Researcher: A tryptophan sits in a loop at this site, on a cyclic nucleotide-binding protein from Actinomycetes. We start with an 85-residue minibinder.

Target: MPGGDKRKLTSTLTGYATFADCSKDDVAALVDAGGPFTLPAGWPLVQEGIPADACFVLTEGTALVFHQREQIAELGPGDLIGEMALLGGGQRRATVTSSSRVAGLRVEYDALRTLLSQRSALADAFRAVYDAHSD

Starting binder: MEISLEKLSPKRRKKFKKSAKIIYERLLKAKKKHGDKITKEKIEEEAKKDLGLINGLLLNFFGEPDETFETYDEALEFVAKLLKQ

Co-folded model of the target and the binder:
């Protein structure tokens, strides 16, 4: 990922409530561990019942969360996708599908697990999102 | 088709194949329900959701979902080739 794009993405993510307790260095490390992604409207990021391998942070667009075909949430810029399978093994498994063109950061689970083991503020941020979505 | 599983660690390759096998079975069910052709107006929207499973898989493991298929047999063949790697 080009250095200018990484700095812009780091600045964007640092401004989100999700990362409010994280240092800029923590967020930069998260960006370095992953890469940018985009998707058209109507494409799945996570599918109920299918193992996932990446977590996503949205910076553009909206996604809809479905549990057993019922829409239970709408996600937008600053929101995490895929944290449930990462942290807790997902009894609250859901399908997350873009409802517009979306873009943001994608980080593979192995890289993300390593990063979270090294950076407690990031781990706390991901845990907090997990806890909020488990309700 | 330029997707190669050799970029994946053995652990991630096994996980990929588990996910791909689930998708293969779902595509088989969809084909039996709707027939092989995806271009019929009634089936087109449902088939787009079925093919989205493949793009979700590729997004998750490679970050680059950009595959299109006109029939369920094309999609099934694509996934089967990956399962043989």

Modeller: That is the target's W43, in a loop running from G42 to D53, beside strands carrying F37, L39, F56 and R106. Two binder helices face this surface. All structures and outcomes here are computed, with no affinity measured. Each trial is compared with the parent sequence, meaning the best design so far.

Researcher: What does N to Y at position 60, in the binder's second helix, do?

Modeller: Predicted binding is far weaker. N60 hydrogen-bonds to the target backbone at L45, D53 and A54 and rests against A52. With tyrosine, no reliable complex emerges, perhaps because the ring cannot reproduce the small amide's bonds.

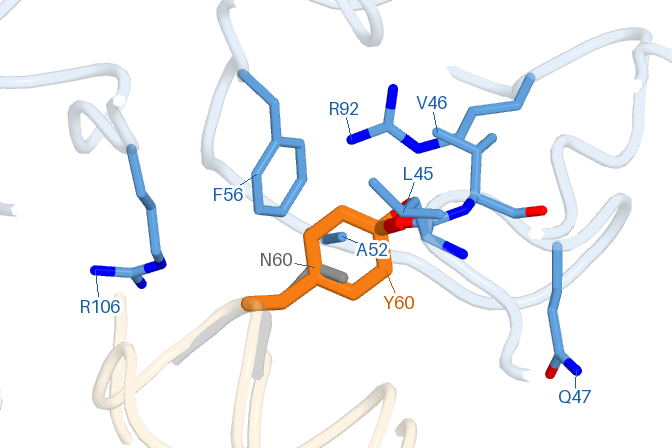
N to Y at position 60 near target L45, A52 and R106, with the old side chain gray, the new orange and target residues blue. Dashes in these pictures mark polar contacts in a single prediction; the text follows the consensus of the predictions, so the two can differ.

Researcher: How about S to N at position 19, I to T at 23 and L to F at 59?

Modeller: Together they greatly weaken predicted binding. Binder S19 bonds to the backbone of target P51, I23 touches target I50, and L59 lies against target F37, L39, L45 and F56. The variant has no dependable placement, so the cause remains unclear.

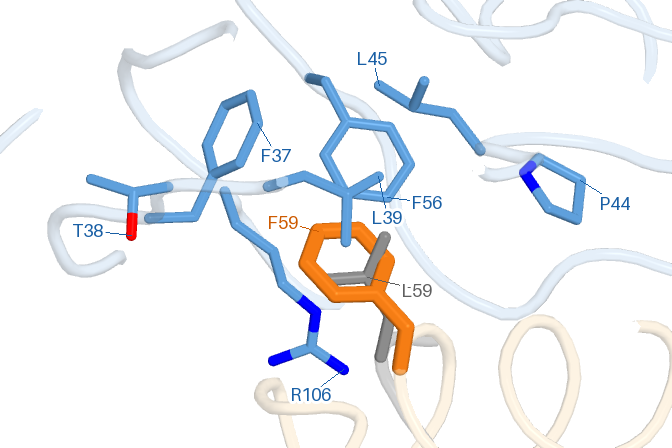
L to F at position 59, with target F37, L39, L45 and F56.

Researcher: And K to M at position 18, S to N at 19 and N to K at 60?

Modeller: Again predicted binding is much weaker, with no trustworthy arrangement. Binder K18 only grazes target P51, whereas S19 and N60 both bond to the target backbone. Losing the amide at 60 may contribute, but no swap is isolated.

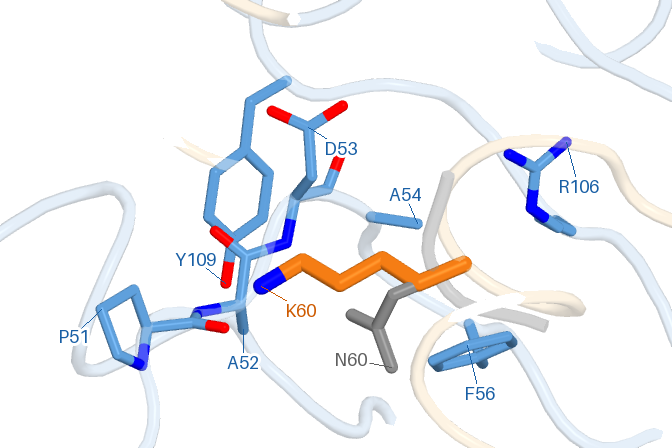
N to K at position 60, laid onto the earlier design's pose near target A52, D53 and A54.

Researcher: Next are L to W at position 53, F to L at 61 and F to Q at 62.

Modeller: Predicted binding weakens sharply. The tryptophan keeps leucine's contact with target Q47 and adds a backbone hydrogen bond, but binder 61 and 62 lose touch with target D53 and R106, respectively. Binder L59 and N60 also let go of target L45, suggesting the helix sits less well.

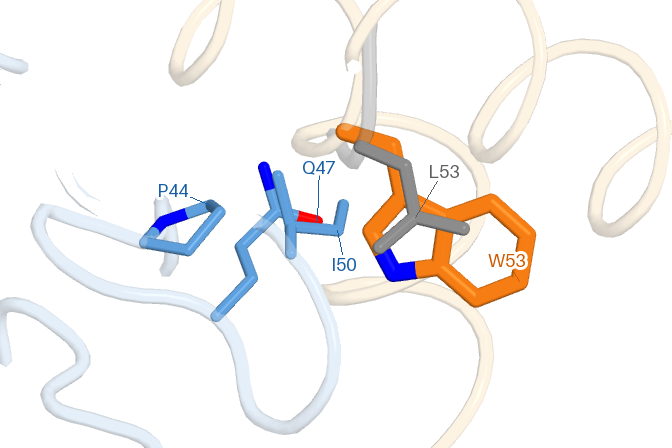
L to W at position 53, with target P44, Q47 and I50.

Researcher: What about N to E at position 60?

Modeller: Predicted binding is weaker. Glutamate still bonds to the backbone of target D53 and A54 and gains a salt bridge with target R92, but the bond to L45 goes. A carboxylate cannot donate hydrogen bonds as an amide does, which may outweigh the new charge pairing.

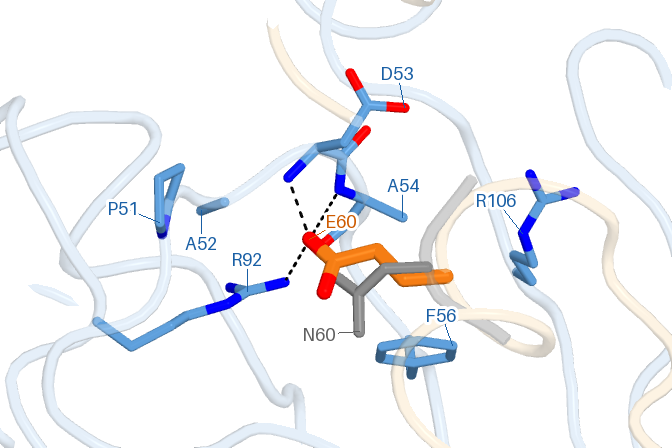
N to E at position 60, with target D53, A54 and R92.

Researcher: Still in the second helix, what does G to M at position 56 give?

Modeller: Stronger predicted binding. Glycine only brushes target P44, while methionine lies along P44, L45, V46, Q47 and I50. Binder L53 also reaches target I50, though P65 leaves target W43. The flexible, nonpolar chain probably fills empty space against the loop. This becomes the parent sequence.

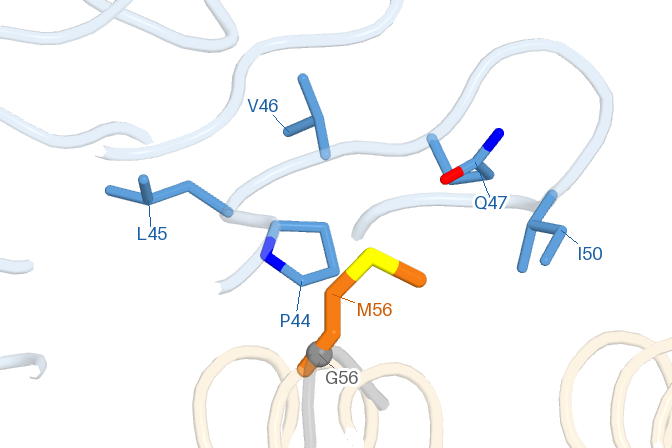
G to M at position 56, with target P44, L45, V46, Q47 and I50.

Researcher: And M to K at position 56?

Modeller: Predicted binding is far weaker, and the binder finds no convincing position. Lysine is similarly long and flexible, but it probably puts a charge where methionine covers largely nonpolar surface.

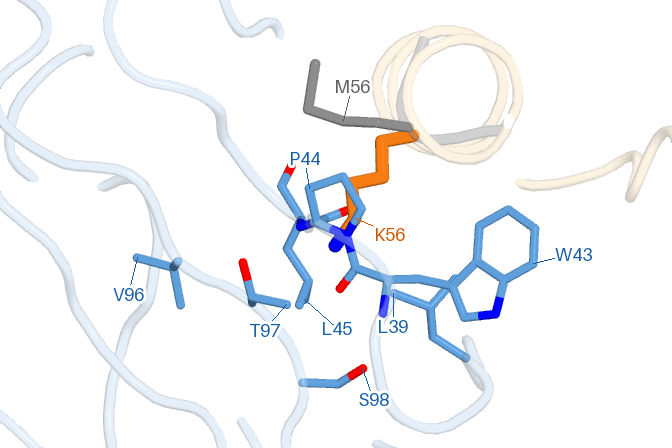
M to K at position 56, laid onto the earlier design's pose near target W43, P44 and L45.

Researcher: In the first helix, how does R to F at position 12 fare?

Modeller: It weakens predicted binding greatly. Arginine forms salt bridges with target D53 and E108. Phenylalanine merely leans on E108 and D110, and binder K15 loses its hold on target P51 and A52. This acidic patch seems to need a positive partner.

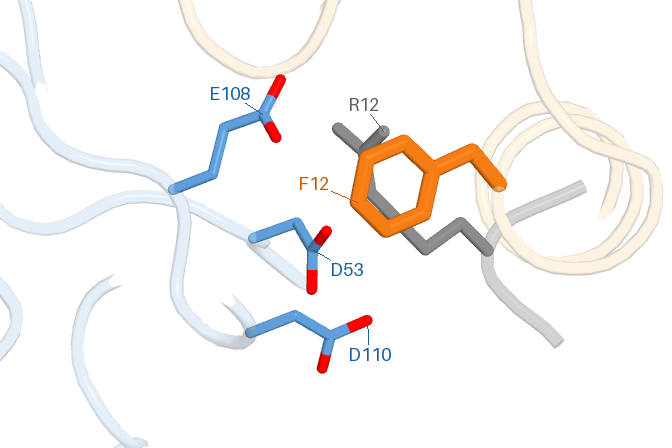
R to F at position 12, with target D53, E108 and D110.

Researcher: What of R to K at position 26?

Modeller: Predicted binding is about the same. In this parent, arginine only skims target Q47, E48 and I50. Lysine settles against I50 while binder L53 loses that contact, possibly an even trade. The parent keeps arginine.

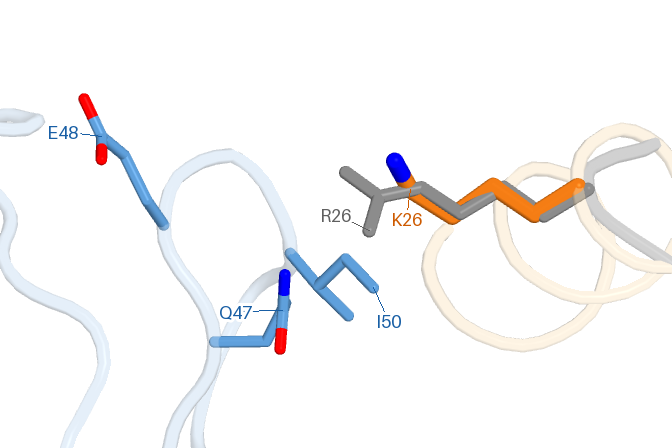
R to K at position 26, with target Q47, E48 and I50.

Researcher: Then I to T at position 22, I to R at 23 and L to A at 51?

Modeller: The combination makes predicted binding much weaker, leaving no reliable complex. Binder I22 rests on target I50 and I23 grazes it, so polar replacements may spoil a nonpolar contact. Binder L51 has no steady target partner, though shrinking it could disturb the binder's own fold.

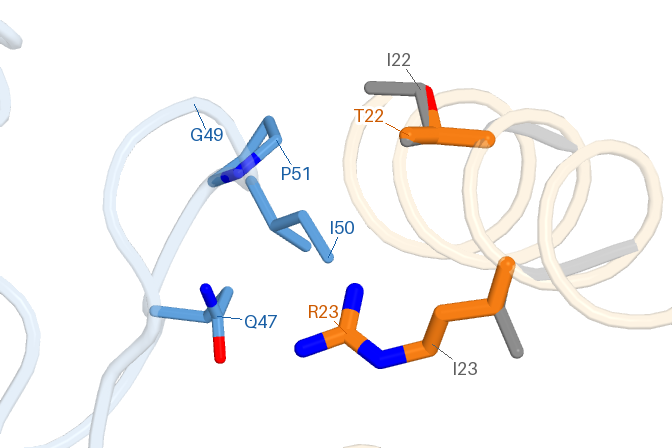
I to T at position 22 and I to R at 23, laid onto the earlier design's pose near target I50 and P51.

Researcher: Suppose it is R to K at position 12, L to I at 53 and N to L at 60.

Modeller: Predicted binding is far weaker, with the placement uncertain. Lysine retains the charge facing target D53 and E108, and isoleucine stays nonpolar beside Q47 and I50. Leucine cannot make asparagine's side-chain hydrogen bonds, so it is a plausible but unproven cause.

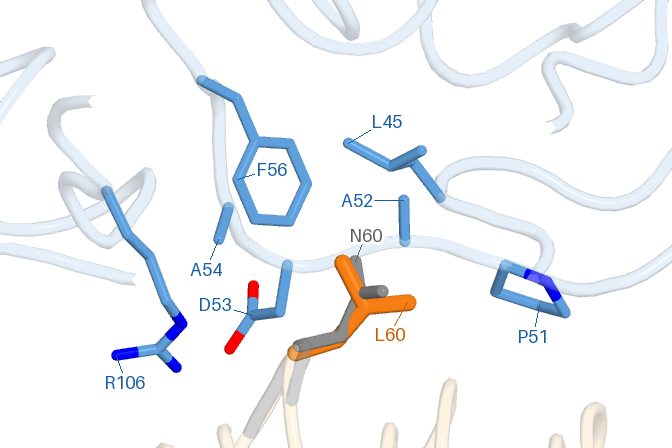
N to L at position 60, with target L45, A52, D53 and A54.

Researcher: Does G to E at position 52 change anything?

Modeller: Predicted binding is essentially unchanged. Glutamate lies against target W43 and P44, which glycine hardly reaches, and binder P65 regains W43. The contacts don't explain why this brings no gain. Glycine stays.

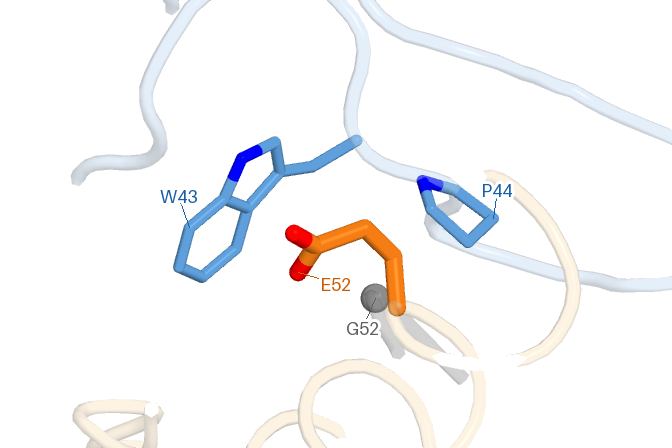
G to E at position 52, with target W43 and P44.

Researcher: How do K to P at position 15, L to T at 53 and L to F at 59 do?

Modeller: They give much weaker predicted binding. Proline loses lysine's salt bridge with target D53 and its bond to the A52 backbone, and may distort the helix. Threonine bonds to target Q47 but leaves I50, while phenylalanine loses target L45. Any of these could contribute.

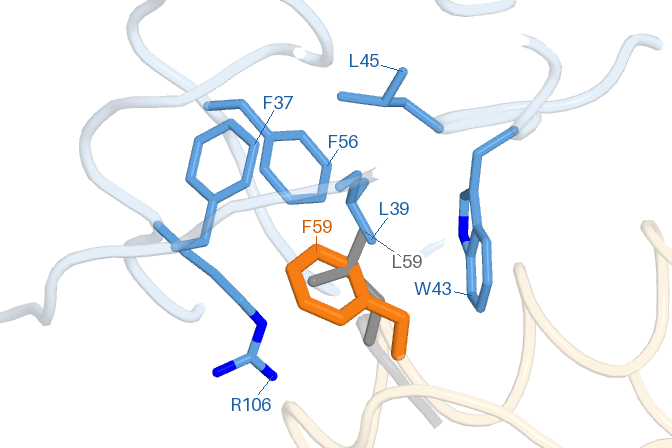
L to F at position 59, with target F37, L39, L45 and F56.

Researcher: And S to D at position 9, R to Y at 26 and M to L at 56?

Modeller: Here predicted binding is weaker. Leucine touches the same loop residues as methionine. However, aspartate brings negative charge near target D110, which serine only brushes, and tyrosine loses arginine's light contact with the loop. Repulsion is a possible reason, though leucine is not cleared.

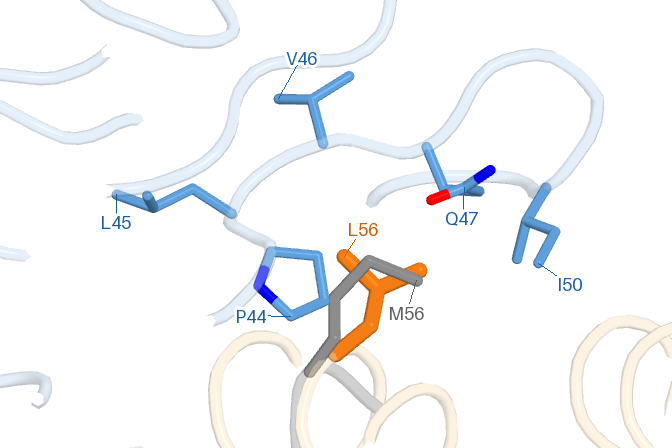
M to L at position 56, with target P44, L45, V46, Q47 and I50.

Researcher: What follows from L to M at position 53, L to M at 59 and F to V at 61?

Modeller: Far weaker predicted binding. Binder 53 keeps target Q47 and I50, but methionine at 59 loses target L39 and L45. Valine gives up phenylalanine's contact with target D53, although it gains a backbone bond to R106. Reduced packing may explain the decline.

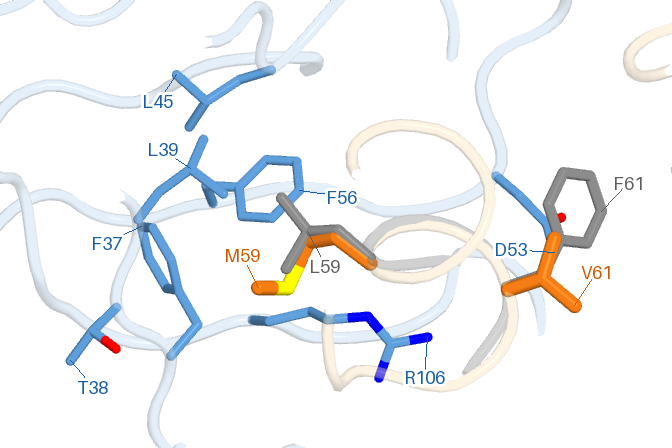
L to M at position 59 and F to V at 61, with target F37, L39, L45 and D53.

Researcher: What about S to A at position 19, L to F at 51 and P to S at 65?

Modeller: Predicted binding is stronger, and all three swaps carry forward. Alanine trades serine's hydrogen bond for nonpolar contact with target P51. Binder 51 has no steady target contact before or after, and 65 loses target L39. Alanine may suit the proline ring and favor the helix, but no swap can take sole credit.

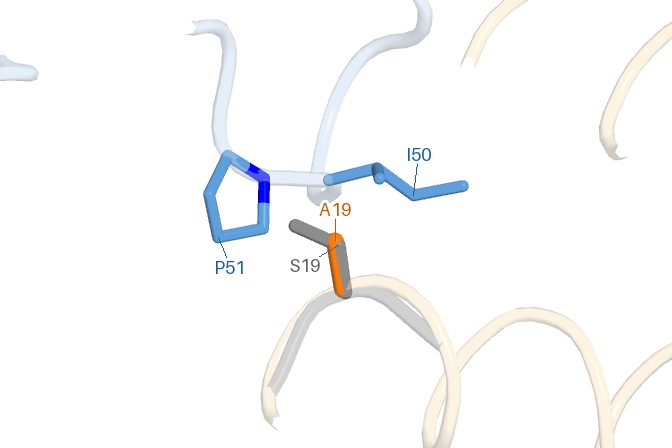
S to A at position 19, with target I50 and P51.

Researcher: Which design is best overall?

Modeller: That one, carrying A19, F51, M56 and S65. Its modelled interface is confident, and its predicted binding is far stronger than the starting binder's.

Final binder: MEISLEKLSPKRRKKFKKAAKIIYERLLKAKKKHGDKITKEKIEEEAKKDFGLINMLLLNFFGESDETFETYDEALEFVAKLLKQ

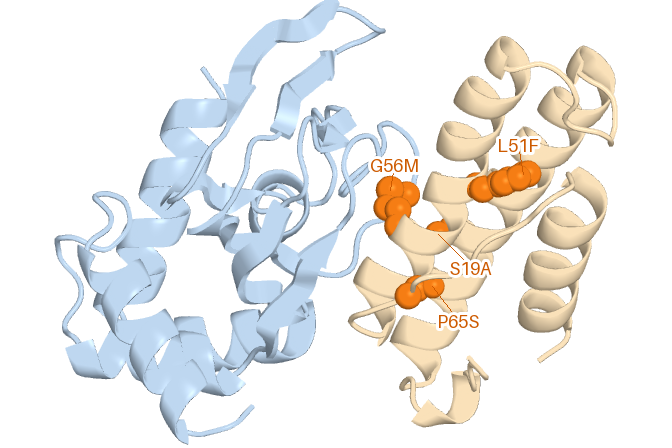
The whole final complex, with the target pale blue, the binder pale orange and side chains that differ from the start as orange spheres.

Researcher: So what does this target want from a binder?

Modeller: The predictions favor asparagine at binder 60 to bond with the target backbone, methionine at 56 along the P44 to I50 stretch, and arginine at 12 facing D53 and E108. Less certainly, since the evidence comes from combined swaps, they favor lysine at 15 by target D53, alanine at 19 by P51, nonpolar residues at 22, 23 and 53 around I50, leucine at 59 against F37, L39 and F56, and phenylalanine at 61. Binder 26 and 52 tolerate the swaps tried. The predictions argue against lysine at 56, losing the charge at 12, and replacing the amide at 60 with a bulky or charged side chain.